# Redesigning a minibinder against a Streptomyces conjugal transfer protein

The starting design was a helical minibinder of 80 residues, set against a conjugal transfer protein from Streptomyces.

Target sequence: MGLWLQGNGSESGSESAAQKAVRAMAPAVALPEFGERPEAVDQVRAVRSARVRPGAWSVTVAAVRRSGAQGAVVRYFRVPVLFRGGAGRQSFVVASAPAQVPGPAVQKAPASPYSAEVASGSALSSTVSEFLSAYLAGTGGAERYLAPHADVAPLGAAYRSVRTERVSATGSADGSVGADGQRVRVRVQVVARDAQGAQWPLTYALRLAARDGRWEVLALDSGLEDARVSHGGGA

Starting binder sequence: MSLEDRLLDFFFDAYDIKSEELRKRVKRMVRENKSGLSKEEKIPALVANGFIYMLFPPEGPGITEEEIERQVSNAFSFNQ

The two are predicted to dock like this:
């Protein structure tokens, strides 16, 4: 005997499949009137779940409505879900209509550690530009920019061409190749063009080391390794 | 058949999704769960997401196979 989902929505009248499913999920809930055009959502995602007691959950769902070029409108709904029965025979019900709730607090982003602009004519700028062009456009030869054992996962060719817009470094931004073992962290802003002509603004955080008069790429950073996160920022 | 599979079949039936290939792909995405939700949170999340989505369906030609796959992918295939 499997899961019993109550599919007892009205079989009479002209009711949509979604209305029938809502009635089955939440038989005690008054359905919205569909005589007016309902506000559509573009996507939904559970962003918080709390077990209130065994078999009872309070789930917060983000519902996103895209408004064309004006961006997204996000609403947050709390949904009470109850489960009945044991393993192999469980069923569920939505206990009530959703509650609209406030969204999570906006976190303040830390200041960027990549504050020093690297000159476009420097060896550093040239190396990172050439590397990203090879890496993103799949022209081959990206490996020649890598240090031994570099932490760089291969990427399939996704773009036709790449143009570097800006290179920024932590600390000094001289960009000349220094003594062997000198390290630098950079953020590289590029525009990549795909086969259909669309332009993609992309940002890469890289670590490099100097060796034999050249910069070599050690790793693609997460973009968060130099961020300062307060003790309260993770909650 | 698991509770997870039965819930997904309920949604597939509600949206008249007949493609067995699509059903398999969606079930795989939910089973693999790359979203950061714990194992215990998956089913309550799926119920809540489905409920809200059904209350406020997208405008246009109705709910398509591509839209269902997109919704599940957004919910279970990407970690935020």
């Amino acid at each position: 005997m499997g899961l019993w989902l109550q599919g007892n929505g009205s079989e009479s009248g002209s009711e949509s499949a979604a209305q029938k499913a809502v009635r089955a999920m939440a038989p005690a809930v008054a359905l919205p009137e569909f005589g007016e055009r309902p506000e559509a959502v573009d996507q939904v995602r559970a962003v918080r779940s709390a077990r209130v007691r065994p078999g009872a959950w309070s789930v917060t769902v983000a519902a996103v409505r895209r408004s064309g070029a004006q961006g997204a409108v996000v609403r947050y709904f709390r949904v009470p879900v109850l489960f009945r029965g044991g393993a192999g025979r469980q069923s569920f019900v939505v206990a009530s209509a959703p509650a609209q709730v406030p969204g999570p607090a906006v976190q303040k982003a830390p200041a960027s550690p990549y504050s020093a602009e690297v000159a476009s004519g420097s060896a550093l700028s040239s190396t990172v530009s050439e590397f990203l062009s090879a890496y993103l456009a799949g022209t081959g030869g990206a490996e020649r920019y890598l240090a031994p054992h570099a932490d760089v996962a291969p990427l399939g060719a996704a773009y036709r061409s790449v143009r570097t817009e800006r290179v920024s470094a932590t600390g000094s931004a001289d960009g000349s190749v220094g003594a062997d073992g000198q390290r630098v962290r950079v953020r590289v802003q590029v525009v990549a063009r795909d086969a259909q002509g669309a332009q993609w603004p992309l940002t890469y955080a890289l670590r490099l080391a100097a060796r034999d008069g050249r910069w070599e790429v050690l790793a693609l950073d997460s973009g968060l390794e130099d961020a300062r996160v307060s003790h309260g920022g993770g909650a | 058949m698991s509770l997870e599979d039965r819930l997904l079949d309920f949604f597939f039936d509600a949206y008249d999704i007949k493609s067995e290939e699509l059903r398999k792909r969606v079930k795989r995405m939910v089973r693999e769960n790359k979203s950061g939700l714990s194992k215990e949170e998956k089913i309550p999340a799926l119920v809540a997401n489905g409920f809200i989505y059904m209350l406020f369906p997208p405008e246009g030609p109705g709910i398509t196979e591509e839209e269902i796959e997109r919704q599940v992918s957004n919910a279970f295939s990407f970690n935020q």

Nothing here was measured: all structures and outcomes are computed predictions.

The binder's third helix lay across a largely hydrophobic sheet. Its Phe51 reached between the target's helix (Val22, Met25) and strands (Val79, Val94), while its Ile52 rested on target Val61, Phe77 and Val79. The first helix covered target Phe83 and Phe92, and the fourth made hydrogen bonds along the target strand from Asp42 to Val44. Each trial was compared with the baseline, the best design up to that point.

## Trial 1: F10L and F78I

The variant with F10L and F78I gave a predicted gain in affinity. In the first helix, Phe10 had touched target Ala21, Ala24 and Met25, whereas Leu10 met Ser91 in a shifted pose. In the terminal loop, Phe78 had made a backbone hydrogen bond to target Arg45, whereas Ile78 packed along Ala46, Val47 and Arg48. Its branched side chain may have suited that strand, but neither replacement was tested alone. Both entered the baseline.

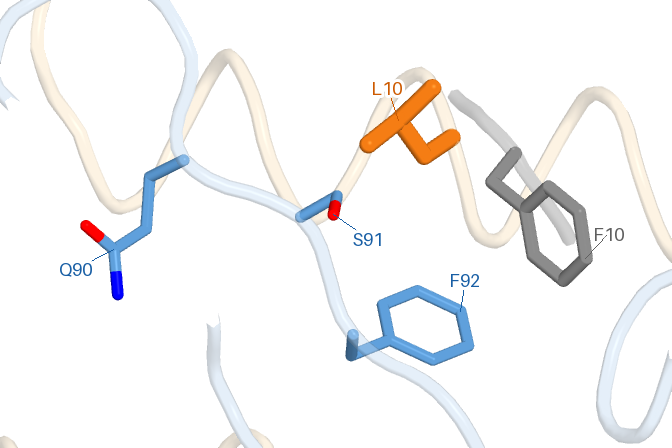
F10L near target Gln90, Ser91 and Phe92, with the old binder laid onto the new pose, the old side chain gray, the new one orange and target residues blue. The close-ups each come from a single predicted structure, whose polar contacts are dashed; the description keeps to bonds found in a majority of the models.

## Trial 2: F51Y

Compared with the baseline, the binder carrying F51Y showed a predicted loss of affinity. Tyr51 kept most of the phenylalanine's neighbours, but lost target Val79 and picked up Ala26. A hydroxyl gains little in such nonpolar surroundings, though the first helix also changed partners, so the cause was uncertain. Phe51 stayed.

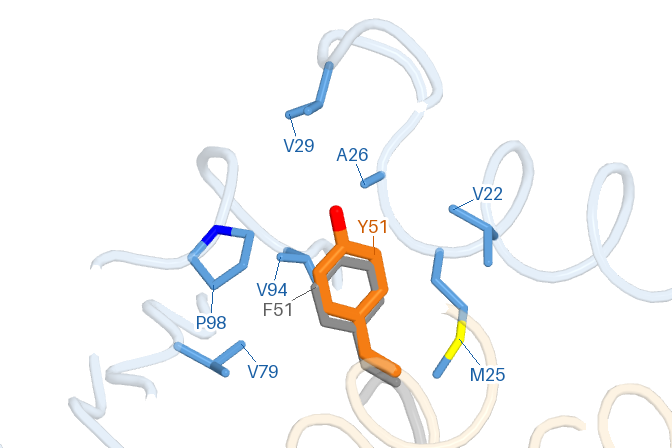
F51Y among target Val22, Met25, Ala26, Val79, Val94 and Pro98.

## Trial 3: R6D, P61N and Q71F

Carrying R6D, P61N and Q71F, the binder formed a weaker modelled interaction than the baseline did. Asp6 gave up the arginine's contact with target Gly88, and Asn61 lost the proline's faint contact with Met1 and Gln6. Phe71, like the glutamine before it, only grazed target Val44. Binder Glu41 also lost its hydrogen bond to target Ser49. No single replacement could be blamed, and none was kept.

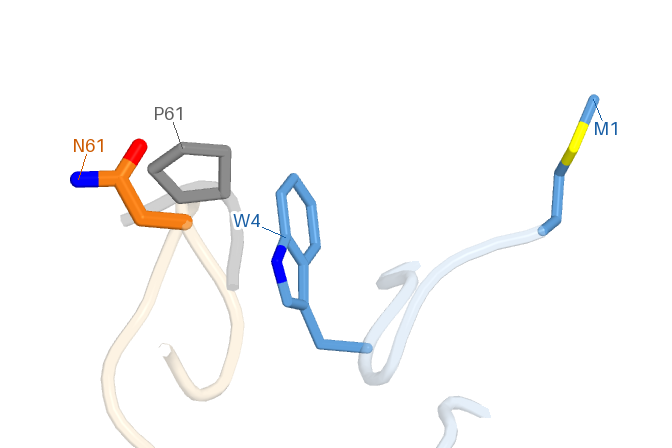
P61N near target Met1 and Trp4.

## Trial 4: P44A

Bearing P44A, the binder was predicted to bind more strongly. Pro44, in the third helix, had packed against target Trp57 and Phe83. Ala44 kept both and added Val81, while binder Leu3 took over from Leu7 on target Phe83 and Ser91. Alanine is compact and, unlike proline, can donate a helical backbone hydrogen bond, so it may have let the helix sit more snugly. P44A was carried forward.

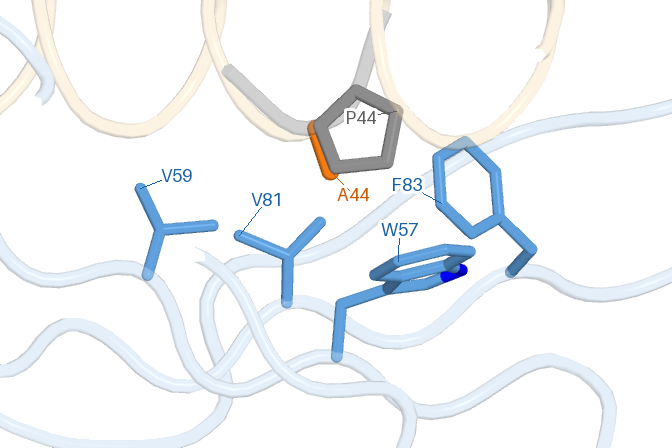
P44A beside target Trp57, Val59, Val81 and Phe83.

## Trial 5: L55K

With L55K, the binder's computed hold on the target was neither tighter nor looser. Leu55, in the third helix, had packed on target Val22 and Pro98; Lys55 only brushed Pro32 and Pro98, and the pose shifted. Tolerance of a charge suggested that this position had some access to solvent. The baseline kept leucine.

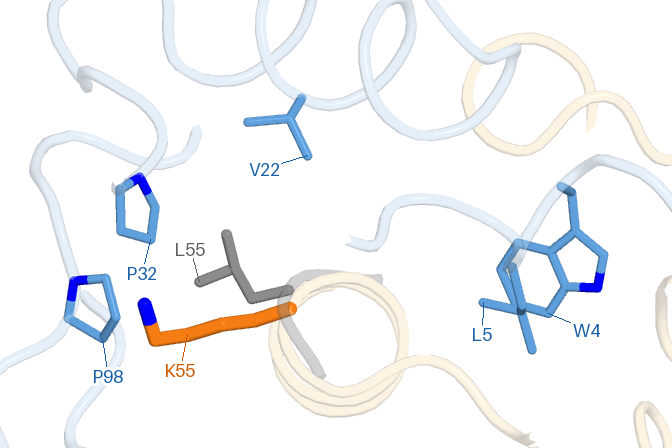
L55K near target Val22, Pro32 and Pro98.

## Trial 6: I78M

Once I78M was introduced, the binder became a looser partner in the prediction. Met78 kept the isoleucine's contacts with target Ala46, Val47 and Arg48 and even reached Ser49. However, binder Asn74 lost its backbone hydrogen bond with target Ala46, and binder Leu10 left Ala24. The longer, more flexible side chain may have disturbed the neighbouring backbone pairing. Ile78 remained.

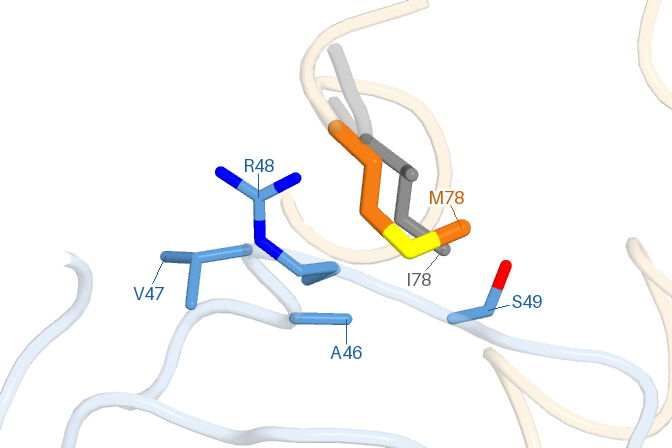
I78M along target Ala46, Val47, Arg48 and Ser49.

## Trial 7: E21K, G50I and Y53F

Together, E21K, G50I and Y53F yielded a predicted affinity gain. Position 21, in the second helix, had no lasting target contact before or after. In the third helix, Gly50 had grazed target Met25, and Ile50 found no steady partner. Tyr53 had packed on target Val44, while Phe53 covered both Val41 and Val44.

Removing a hydroxyl beside valines, or replacing a flexible glycine within a helix, could each have helped, but their effects were not separated. All three joined the baseline.

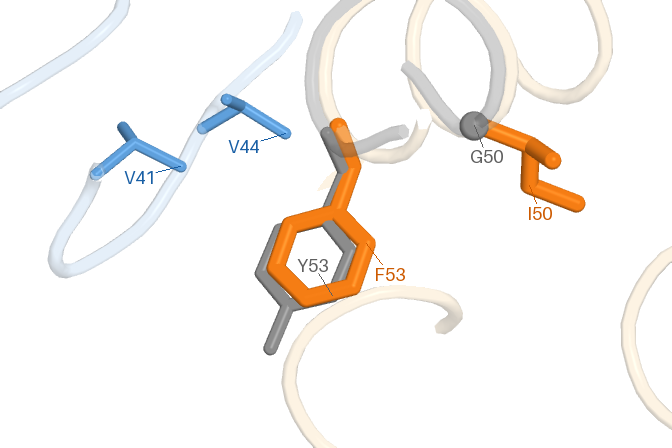
Y53F and G50I, with target Val41 and Val44.

## Trial 8: A75V

Relative to the baseline, the binder carrying A75V lost predicted affinity. Ala75, in the fourth helix, had lightly touched target Ala46, and Val75 made no steady contact. Elsewhere, binder Phe53 lost target Val41 and binder Pro57 lost Phe34 and Pro38, though other contacts formed. Valine favors helices less than alanine does, which may have mattered. The replacement was dropped.

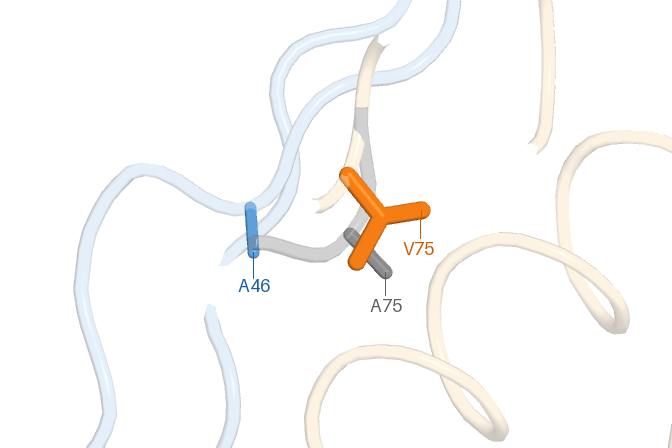
A75V near target Ala46.

## Trial 9: I52M, P57Y and P61V

With I52M, P57Y and P61V, the modelled interaction roughly matched the baseline's. Met52 preserved the isoleucine's packing on target Val61, Phe77, Val79 and Pro98, as another hydrophobic side chain might. In the following loop, Pro57 had touched target Trp4, Phe34, Pro38 and Glu39, whereas Tyr57 just skimmed Val41. Val61 of the binder lost the proline's slight contact with target Met1. Opposing effects could have cancelled, and the baseline stood.

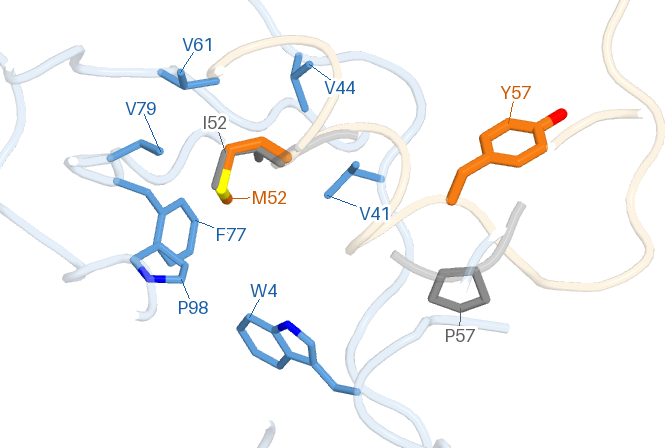
I52M and P57Y, with target Trp4, Val41, Val61, Phe77, Val79 and Pro98.

## Trial 10: F51Y

Bearing F51Y, now on a later baseline, the binder was predicted to bind with about the same strength. Tyr51 retained target Val22, Met25, Ala26 and Val94 but lost Val79 and Pro98. The contacts did not explain the difference from trial 2. Tyrosine offered no advantage in either setting, and Phe51 was retained.

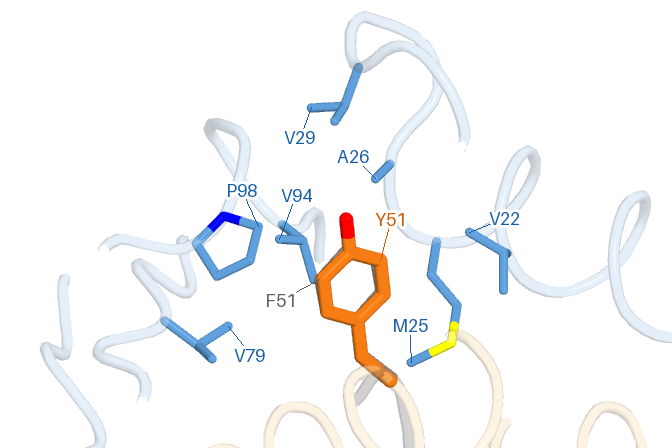
F51Y surrounded by target Val22, Met25, Ala26, Val79, Val94 and Pro98.

## Trial 11: N49Y and N74D

The change to N49Y and N74D made the computed hold far looser. Asn49, in the third helix, had hydrogen-bonded to the backbone of target Arg45 and Ala46; Tyr49 merely packed on Val44. Asn74, in the fourth, had bonded to target Gln43 and the backbone of Val44 and Ala46; Asp74 kept only packing on Arg45.

An asparagine amide can both donate and accept hydrogen bonds, which suits an exposed strand edge. Losing this network probably drove the result, although the two replacements could not be weighed separately. Both were discarded.

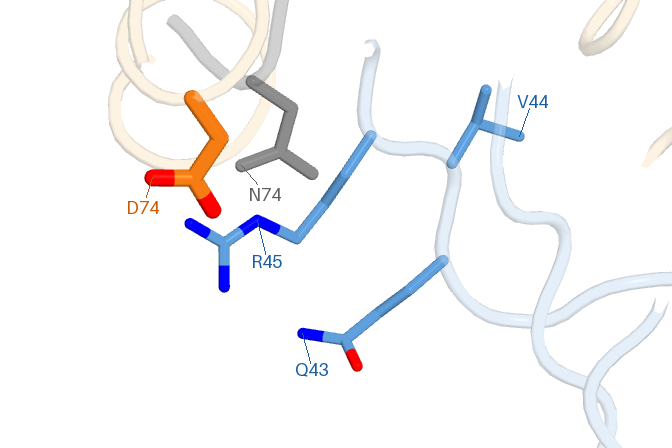
N74D beside target Gln43, Val44 and Arg45.

## Trial 12: M54L

With M54L built in, the binder remained an essentially unchanged partner in the prediction. Met54, in the third helix, had packed on target Ala21 and Val22. Leu54 touched these only lightly, along with Ala18 and Met25. This face of the target's helix seemed to accept either hydrophobic side chain, and methionine stayed.

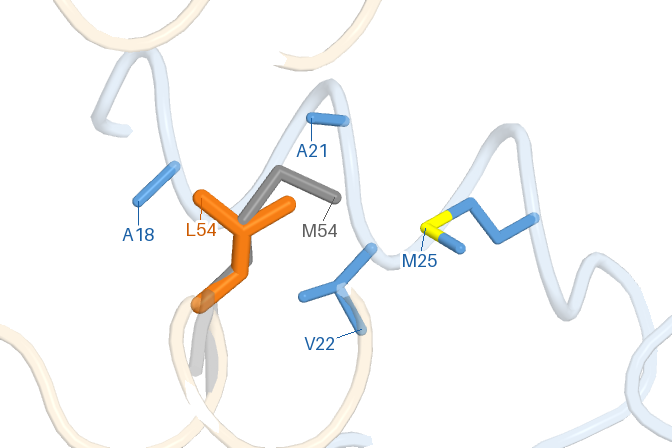
M54L facing target Ala18, Ala21, Val22 and Met25.

## Trial 13: M1S

The M1S variant came out level with the baseline in predicted affinity. Neither residue at the binder's amino terminus made steady contact with the target, which probably explained the indifference. The replacement was not adopted.

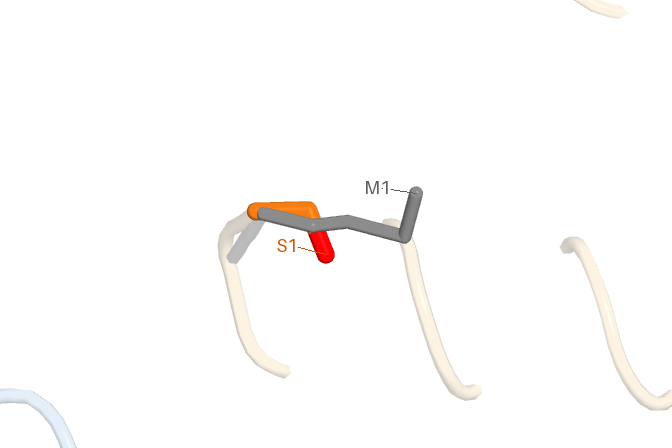
M1S, with no target residue close enough to be drawn.

## Trial 14: L10T, Y15F and S77Y

Compared with the baseline, the binder carrying L10T, Y15F and S77Y showed a large loss of predicted affinity. Leu10 had by now settled on target Ala21 and Met25; Thr10 instead touched Phe92 and hydrogen-bonded to the Gln90 backbone. Tyr15 had grazed target Ala18, while Phe15 moved onto Ala21 and Met25. Tyr77 kept the serine's packing on target Arg45 but lost its hydrogen bond.

The pose shifted, and binder Leu7 replaced Leu3 on target Phe83. A rearranged first helix or the missing bond could have been responsible. None of the three was kept.

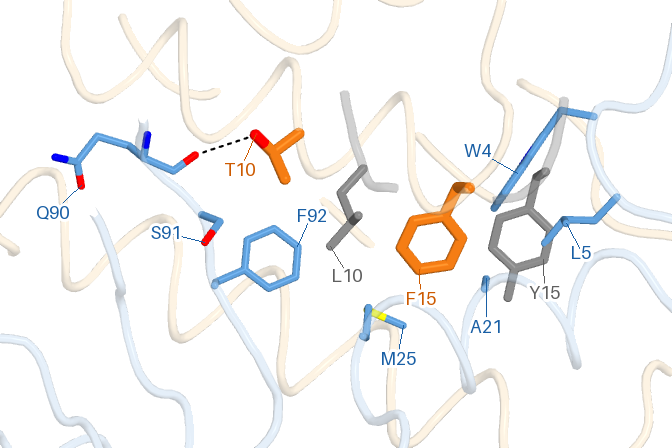
L10T and Y15F near target Ala21, Met25, Gln90 and Phe92, with the old binder laid onto the new pose.

## Trial 15: N74T

Carrying N74T, the binder formed a modelled interaction comparable to the baseline's. Thr74 lost the hydrogen bond to target Gln43 but preserved those to the backbone of Val44 and Ala46, and still packed on Arg45. Read alongside trial 11, this suggested that the bonds to the strand's backbone mattered more than the one to Gln43. Asn74 stayed.

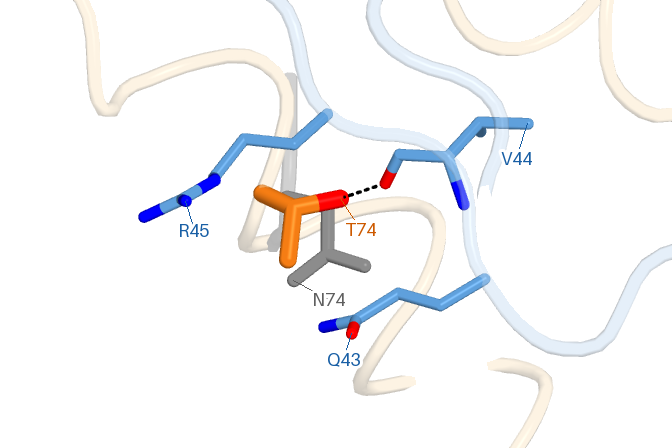
N74T beside target Gln43, Val44 and Arg45.

## Trial 16: P57R

Bearing P57R, the binder was expected to bind more strongly. Arg57 traded the proline's contacts with target Trp4, Phe34, Pro38 and Glu39 for packing on Ala40 and Val41, plus a hydrogen bond to the Val41 backbone. Binder Asn49 also gained a bond to the target's Val44 backbone. The benefit plausibly came from securing this stretch of backbone, which Tyr57 had not done in trial 9. P57R entered the baseline.

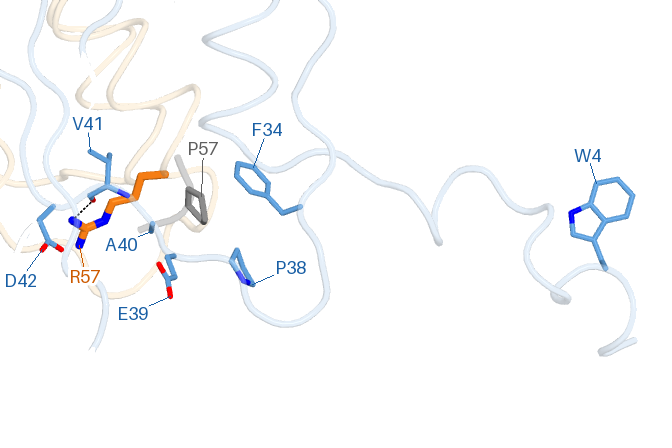
P57R near target Phe34, Pro38, Glu39, Ala40 and Val41.

## Trial 17: A44L and I52V

With A44L and I52V, the predicted hold was much looser. Leu44 touched the same target residues as alanine (Trp57, Val81 and Phe83), but binder Glu41 lost target Ser49 and binder Leu3 lost Phe83. The shorter Val52 kept target Val44 and Val61 yet no longer reached Phe77, Val79 or Pro98. Crowding at one site, underfilling at the other, or both could explain the result. Neither replacement was kept.

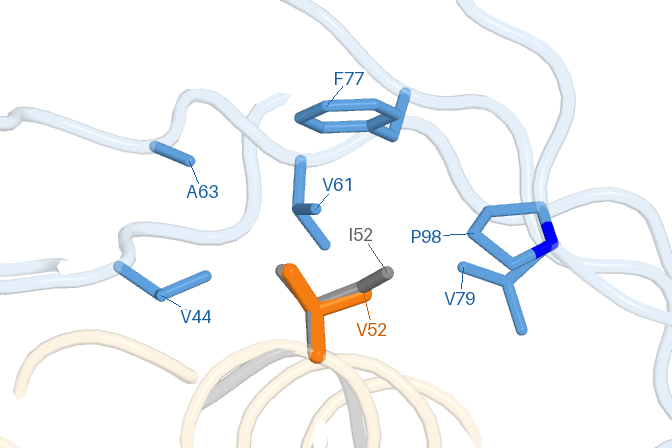
I52V among target Val44, Val61, Phe77, Val79 and Pro98.

## What the target wants from a binder

The best design came from trial 16 and carried F10L, E21K, P44A, G50I, Y53F, P57R and F78I. Its predicted binding was far better than the starting design's, and its interface was modelled with confidence.

Final binder sequence: MSLEDRLLDLFFDAYDIKSEKLRKRVKRMVRENKSGLSKEEKIAALVANIFIFMLFRPEGPGITEEEIERQVSNAFSINQ

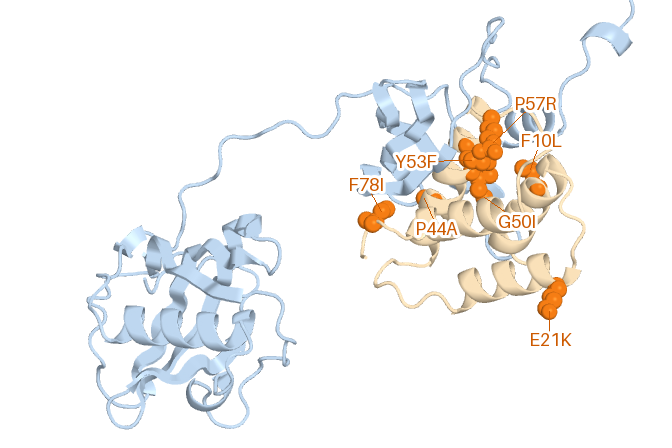
The final complex, with the target pale blue, the binder pale orange and side chains that differ from the start as orange spheres.

The predictions favored a hydrophobic third helix fitted to the target's sheet. On the binder, that meant a small Ala44 against target Trp57 and Phe83, Phe51 between the target's helix and strands, and a residue at 52 long enough to reach target Phe77 and Val79. Binder Phe53 covered target Val41 and Val44, while Leu3 and Leu10 extended the nonpolar surface onto target Phe92 and Met25. Binder positions 54 and 55 were more forgiving.

Along the target's backbone from Val41 to Ala46, the predictions favored hydrogen-bonding partners: Arg57, Asn49 and asparagine or threonine at 74, with Ile78 packed just beyond.

They disfavored Met78 and Val75, and tyrosine at 51 brought no benefit. The largest predicted losses came from combined replacements that stripped hydrogen bonds from the strand, rearranged the first helix while removing the bond from Ser77, or enlarged position 44 while shortening position 52.